The target was the Activator of Hsp90 ATPase homologue 1/2-like C-terminal domain-containing protein from Paenibacillaceae.

Target sequence: MSDVGIKREIFIEAKPSTIFSYFTDAAKLCLWLGQQAKLEPAESGRIEIDMNGHDIVLGTFKTIDPYERIVFTWGWKGSDVHPPGSSIVDIALKPDAGGTWLHLQHSSVPESERECHEDGWNRNLPQLRDVLTNDGTIGQGA

Starting nanobody, numbered sequentially along the chain: DVQLQASGGGSVQAGGSLRLSCVASQNTSDFFAAGWYRQVPGSQRERVALIGRLAAVYAGSVEGRFTISRDNAKNSIYLQMNNLKPEDSAVYYCRAFRRGSYWGQGTQVTVSS

Computed backbone of the complex, before any changes:
Amino acid sequence: MSDVGIKREIFIEAKPSTIFSYFTDAAKLCLWLGQQAKLEPAESGRIEIDMNGHDIVLGTFKTIDPYERIVFTWGWKGSDVHPPGSSIVDIALKPDAGGTWLHLQHSSVPESERECHEDGWNRNLPQLRDVLTNDGTIGQGA
Amino acid sequence: DVQLQASGGGSVQAGGSLRLSCVASQNTSDFFAAGWYRQVPGSQRERVALIGRLAAVYAGSVEGRFTISRDNAKNSIYLQMNNLKPEDSAVYYCRAFRRGSYWGQGTQVTVSS
Repeated sequence: MSDVGIKREIFIEAKPSTIFSYFTDAAKLCLWLGQQAKLEPAESGRIEIDMNGHDIVLGTFKTIDPYERIVFTWGWKGSDVHPPGSSIVDIALKPDAGGTWLHLQHSSVPESERECHEDGWNRNLPQLRDVLTNDGTIGQGA
Repeated sequence: DVQLQASGGGSVQAGGSLRLSCVASQNTSDFFAAGWYRQVPGSQRERVALIGRLAAVYAGSVEGRFTISRDNAKNSIYLQMNNLKPEDSAVYYCRAFRRGSYWGQGTQVTVSS
């Protein structure tokens, strides 16, 4: 359970503050992850993400360091295998020339669900990049 | 590949309304997001509105006046533009996101004072 977990890195042509807002604003989050969300972006604040009308993520924010780091817990409503709060998503934002490196670590994911969550992040992180990138211009929030 | 056809542009007096339509060749239910962008000659394309599966976001300059919507039954993305201003004059482009993104042709909107 205390393994390294799932790790991903992606470069996004946007400012850290813009990317940060896509994790802390419910409407912006749902441009790339899920369909509806309720977010209380403060320490111990709640997270609820309706992924598809059936699968509901429940968790809490653990760390909110504007515009550098976001840590929150993850789990599935009603799941015995991966219950709410049982895994941890850690996002680090590191500015670099022309954009930001996003580092993601999702730890304590049950072995039976690892591949599914790897596939999910492999799909969702490029979606975040794509909605934040246009013809090489502004990465401001909408 | 996704083909997008934008329409509904035209000329209108300030304060008027227009509705842009963007029809996709593929089921719009497969898009995780879609949006409208606009461009004036000599400037870069700017984001006007984006819609995910349900939630939408808007540029500050159009918030309260424009509404983006999608109708998956008609494979269409719409932009309702109310209380139009001369500074809204631009070529408007729709964009869809699936695996990568795809652009429609532009449709001209001209707002006279």

All structures and binding changes below were predicted computationally, and none was checked by measurement.

The A55D/F97Y variant showed poorer predicted binding. In the binder's CDR2, Asp55 still lay against target Ala27, while Tyr97 in CDR3 kept the phenylalanine's contacts with target Asp130 and Val131. Both mutations added polarity without gaining a polar partner, but their effects could not be separated, and the starting design remained the parent.

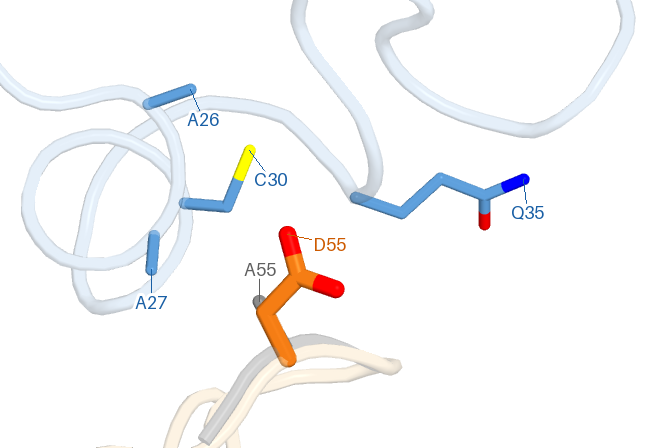
A55D near target Ala27, Cys30 and Gln35, with the old side chain gray, the new one orange and target residues blue. These views use one predicted model apiece and draw its polar contacts as dashes; a bond that most other predictions lack is treated as absent in the text.

Introducing F32D into CDR1 decreased the predicted affinity. Phe32 had rested on Gln127 and Val131 in a target helix. Aspartate kept Gln127 and formed a salt bridge with target Arg123, but lost Val131, and binder Arg53 ended up near the like-charged Arg123. The ion pair apparently could not replace the ring's packing.

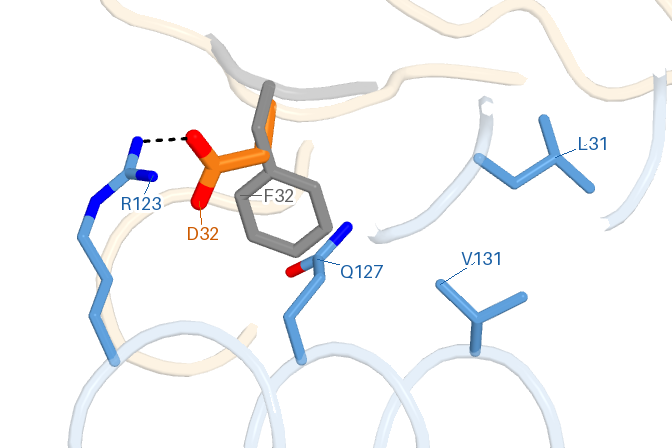
F32D with target Leu31, Arg123, Gln127 and Val131.

G52N, in CDR2, was a strongly affinity-reducing change in the model. Gly52 had only grazed target Cys30 and Leu31, yet with asparagine there was no reliable docking arrangement. Glycine may have let the backbone approach this helix more closely than a bulky side chain would allow.

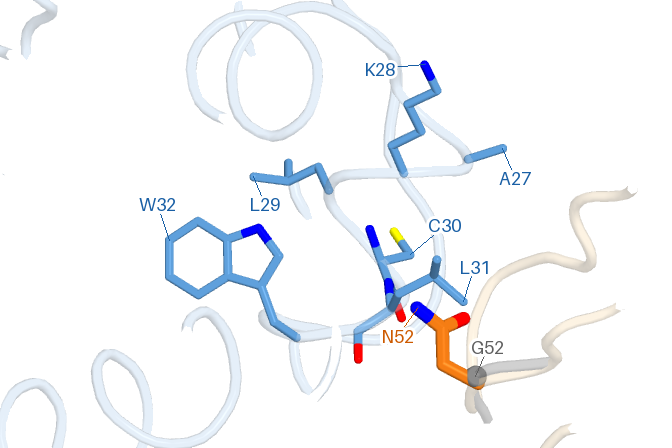
G52N overlaid on the parent's pose, beside target residues Ala27 through Trp32.

With F97D in place, the binder was expected to bind far worse. The ring had covered target Asp130 and Val131, and without it the complex could not be modelled confidently. Losing nonpolar surface while placing a carboxylate beside Asp130 was a plausible cause.

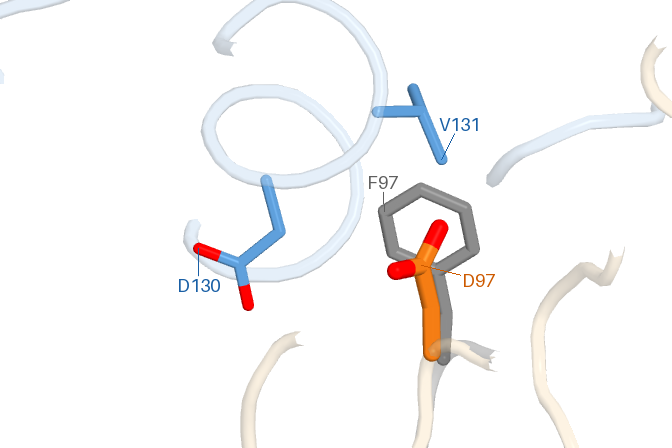
F97D overlaid on the parent's pose, with target Asp130 and Val131.

The R53L variant showed essentially unchanged predicted binding and was not kept. Leucine leaned on Gln35 in a target strand just as arginine had, suggesting that this CDR2 contact needed no charge. A new hydrogen bond from binder Trp103 to target Asp135 brought no evident net benefit.

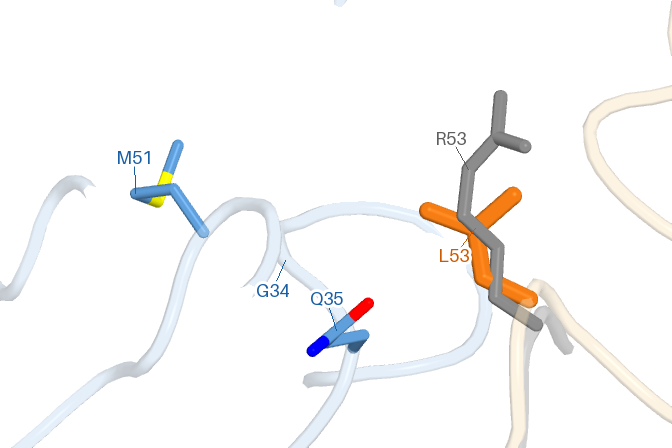
R53L with target Gly34, Gln35 and Met51.

Introducing Y58Q and F97T sharply decreased the computed affinity. Neither residue at CDR2 position 58 made a lasting target contact. Thr97 hydrogen-bonded to target Gln127 and still touched Asp130, but the binder shifted, and both position 97 and Phe32 lost target Val131. A new bond from binder Arg95 to the Asp130 backbone did not compensate. The missing ring was the likelier cause, although Y58Q could have contributed.

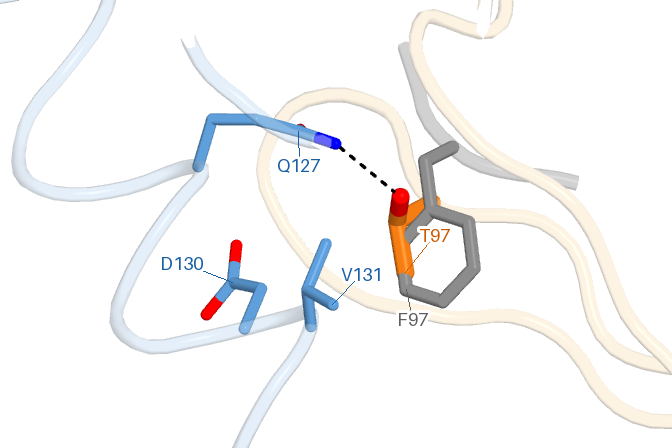
F97T with target Gln127, Asp130 and Val131.

L54K, in CDR2, was predicted to be affinity-enhancing and became the new parent. Lysine lay along target Gln35 and Gln36, as leucine had, so the contacts did not explain the gain. A flexible chain with a charged tip may simply have suited these polar neighbors better.

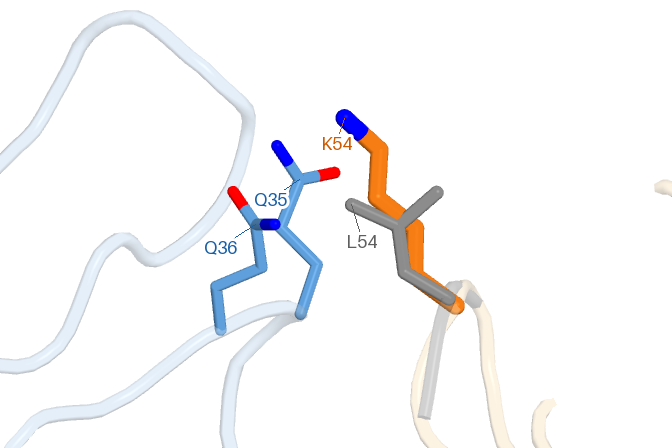
L54K with target Gln35 and Gln36.

With F32K and S101M in place, the binder was expected to bind much worse. Lys32 kept target Gln127 and hydrogen-bonded to Asn124, but gave up Val131. In CDR3, Met101 reached target Asp130 and Thr133, whereas serine had only brushed the nearby loop, and the backbone of binder Gly100 lost its hydrogen bond to Asp130. Either mutation could have been responsible, though the pattern at 32 echoed F32D.

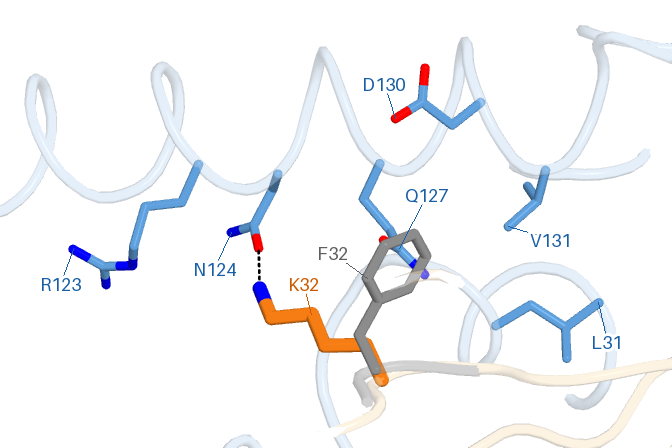
F32K with target Leu31, Arg123, Asn124, Gln127, Asp130 and Val131.

The G52D/K54H variant showed far poorer predicted binding. No trustworthy pose emerged, so it was unclear whether histidine could take over lysine's contacts with the target glutamines. Given G52N, crowding at position 52 was the main suspect.

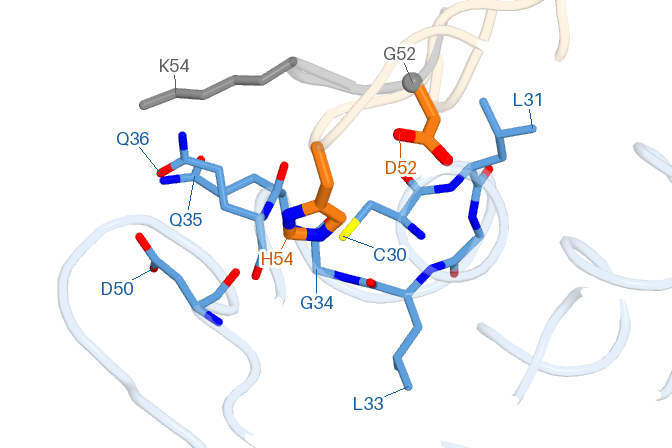
G52D and K54H overlaid on the parent's pose, near target Cys30, Leu31, Gln35 and Gln36.

Introducing L50F with G52D greatly decreased the predicted affinity, again leaving the docking unresolved. Leu50 in CDR2 had made a hydrophobic contact with target Leu31. A ring might have crowded that spot, but with Gly52 also replaced, phenylalanine could not be judged separately.

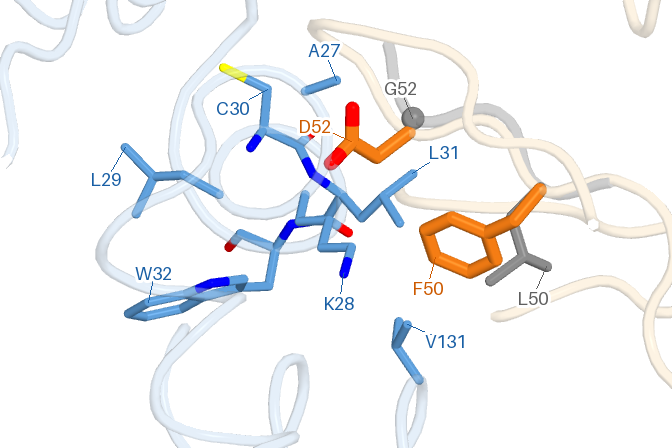
L50F and G52D overlaid on the parent's pose, near target Cys30, Leu31 and Val131.

F32N with V57I was a strongly affinity-reducing combination in the model. Asn32 retained target Gln127 but not Val131. In CDR2, Ile57 kept target Ala27 and Leu31 but lost valine's contact with Lys28. Packing thinned on both helices, so neither mutation could take all the blame.

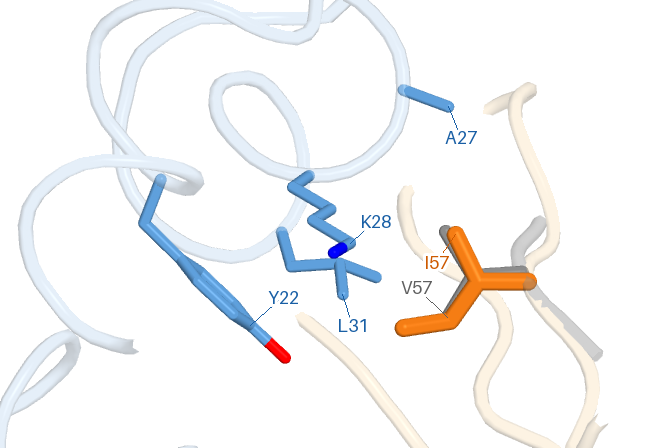
V57I with target Tyr22, Ala27, Lys28 and Leu31.

With A55Y and F97K in place, the binder was expected to bind far worse, and it could not be placed reliably. Tyrosine may have been too large for alanine's spot against target Ala27. Lysine might in principle have paired with target Asp130, but it removed the ring that had covered Val131.

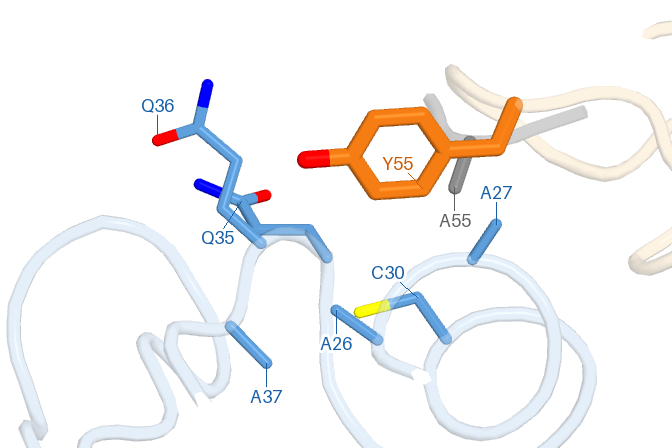
A55Y overlaid on the parent's pose, near target Ala27, Cys30, Gln35 and Gln36.

The R53H variant showed about the same predicted binding, and the L54K parent stayed. Histidine touched target Gln35 as arginine and leucine had, which suggested a tolerant position.

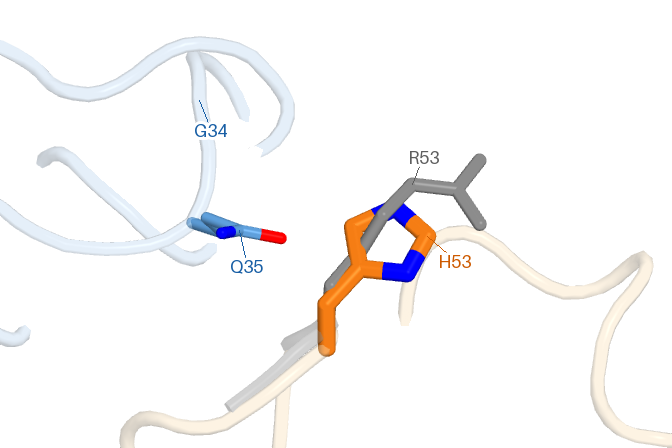
R53H with target Gly34 and Gln35.

Introducing G100K and Y102S into CDR3 left the computed affinity roughly unchanged, and neither was carried forward. The backbone hydrogen bond from Gly100 to target Asp130 disappeared, as did the contact between Tyr102 and target Gly139. Both were probably dispensable.

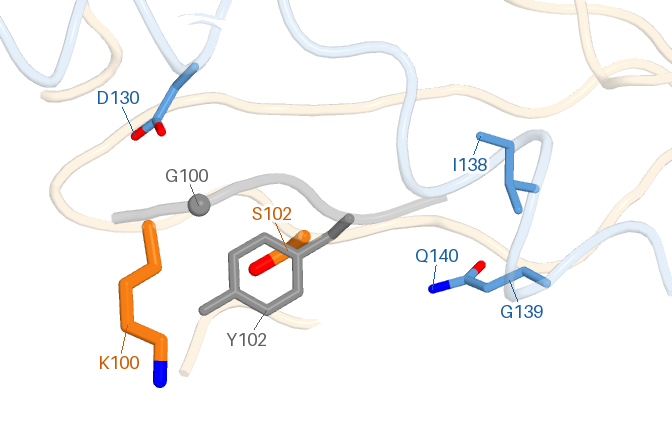
G100K and Y102S with target Asp130, Ile138, Gly139 and Gln140.

F32Y with A55V was predicted to be affinity-enhancing, and both joined L54K in the parent. Tyr32 preserved the ring's contacts with target Gln127 and Val131, reached Trp32, and hydrogen-bonded to the Gln127 backbone. Val55 sat against target Ala27, as alanine had. The new contacts pointed to tyrosine, which added a polar group without sacrificing the ring, but neither mutation was tested alone.

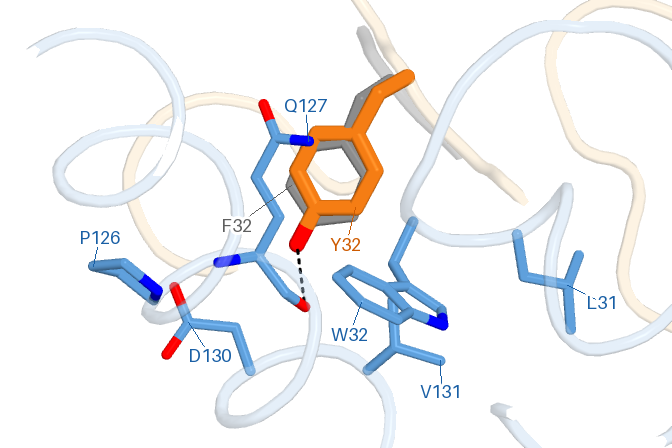
F32Y with target Leu31, Trp32, Pro126, Gln127, Asp130 and Val131.

With Y32V and R53Y in place, the binder was expected to bind much worse than this parent. Val32 touched only target Gln127, losing Trp32, Val131 and the backbone hydrogen bond. Tyr53 settled on target Gln35, which arginine had only skimmed in this parent, while binder Lys54 lost that contact. Tyr53 may have contributed, but the result suggested that a small hydrophobic group could not replace the ring at 32.

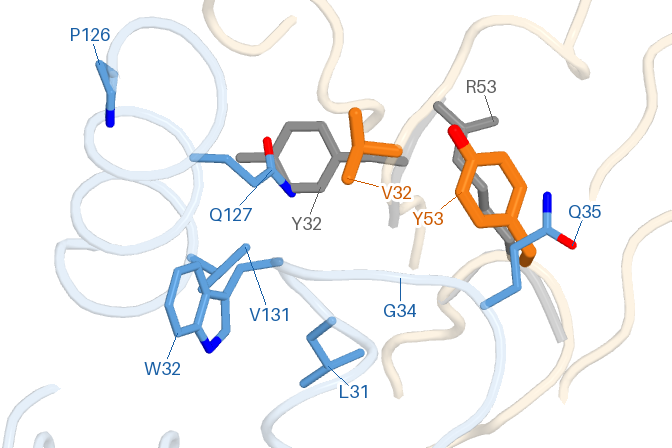
Y32V and R53Y with target Leu31, Trp32, Gln35, Gln127 and Val131.

The R99D/S101R variant showed better predicted binding and became the parent. CDR3 position 99 had no persistent target contact before or after. Arg101, replacing a serine that had none in the parent, lay against target Asp130 and Thr133 and formed salt bridges with Asp130 and Asp135, despite the nearby positive charge of target Arg129. Binder Tyr32 traded target Val131 for Leu31, while framework Gln39 and Arg45 gained contacts with the target's Thr137 backbone and Gly136, respectively. The salt bridges were the likeliest explanation, though R99D could have helped indirectly.

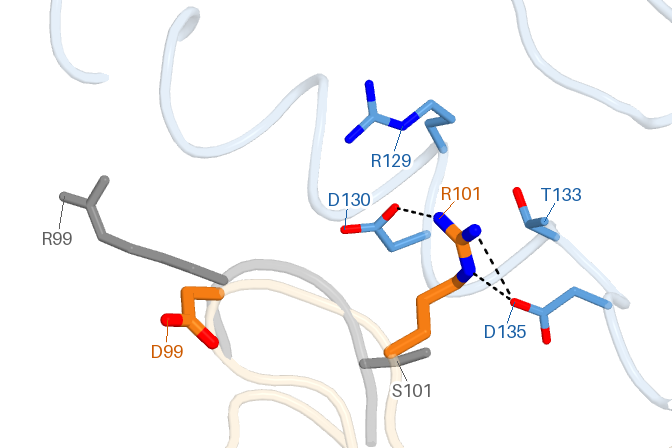
R99D and S101R with target Arg129, Asp130, Thr133 and Asp135.

The best design overall carried F32Y, L54K, A55V, R99D and S101R. It had a confidently modelled interface and was predicted to bind far better than the starting nanobody.

Final sequence: DVQLQASGGGSVQAGGSLRLSCVASQNTSDFYAAGWYRQVPGSQRERVALIGRKVAVYAGSVEGRFTISRDNAKNSIYLQMNNLKPEDSAVYYCRAFRDGRYWGQGTQVTVSS

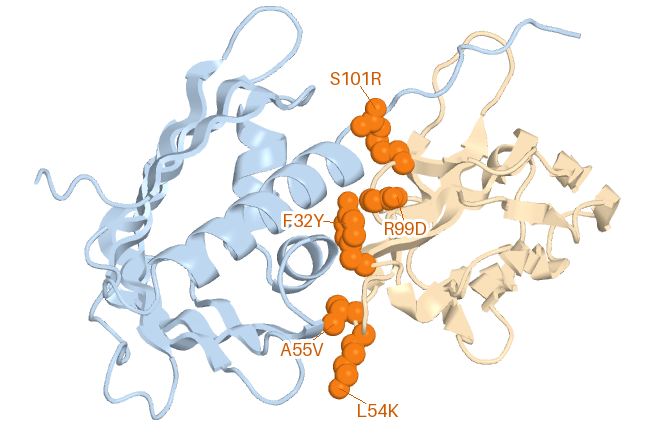
The final complex, with the target pale blue, the binder pale orange and the mutated side chains as orange spheres.

For this target, the predictions favored aromatic rings at binder positions 32 and 97, against the helix carrying Gln127, Asp130 and Val131. Tyrosine at 32 offered both packing and a backbone hydrogen bond, while phenylalanine remained the choice at 97. Every variant that removed either ring scored worse in the model, even when it gained polar contacts.

Against the target helix carrying Ala27 and Leu31, they favored keeping Gly52 and modest aliphatic side chains at binder positions 50, 55 and 57. Asparagine or aspartate at 52 always came with an unresolved pose. Beside target Gln35 and Gln36, lysine was preferred to leucine at binder position 54, while 53 accepted arginine, leucine or histidine. Finally, the predictions favored positive charge facing target Asp130 and Asp135, supplied by binder Arg101 alongside Arg95, provided the ring at 97 stayed in place.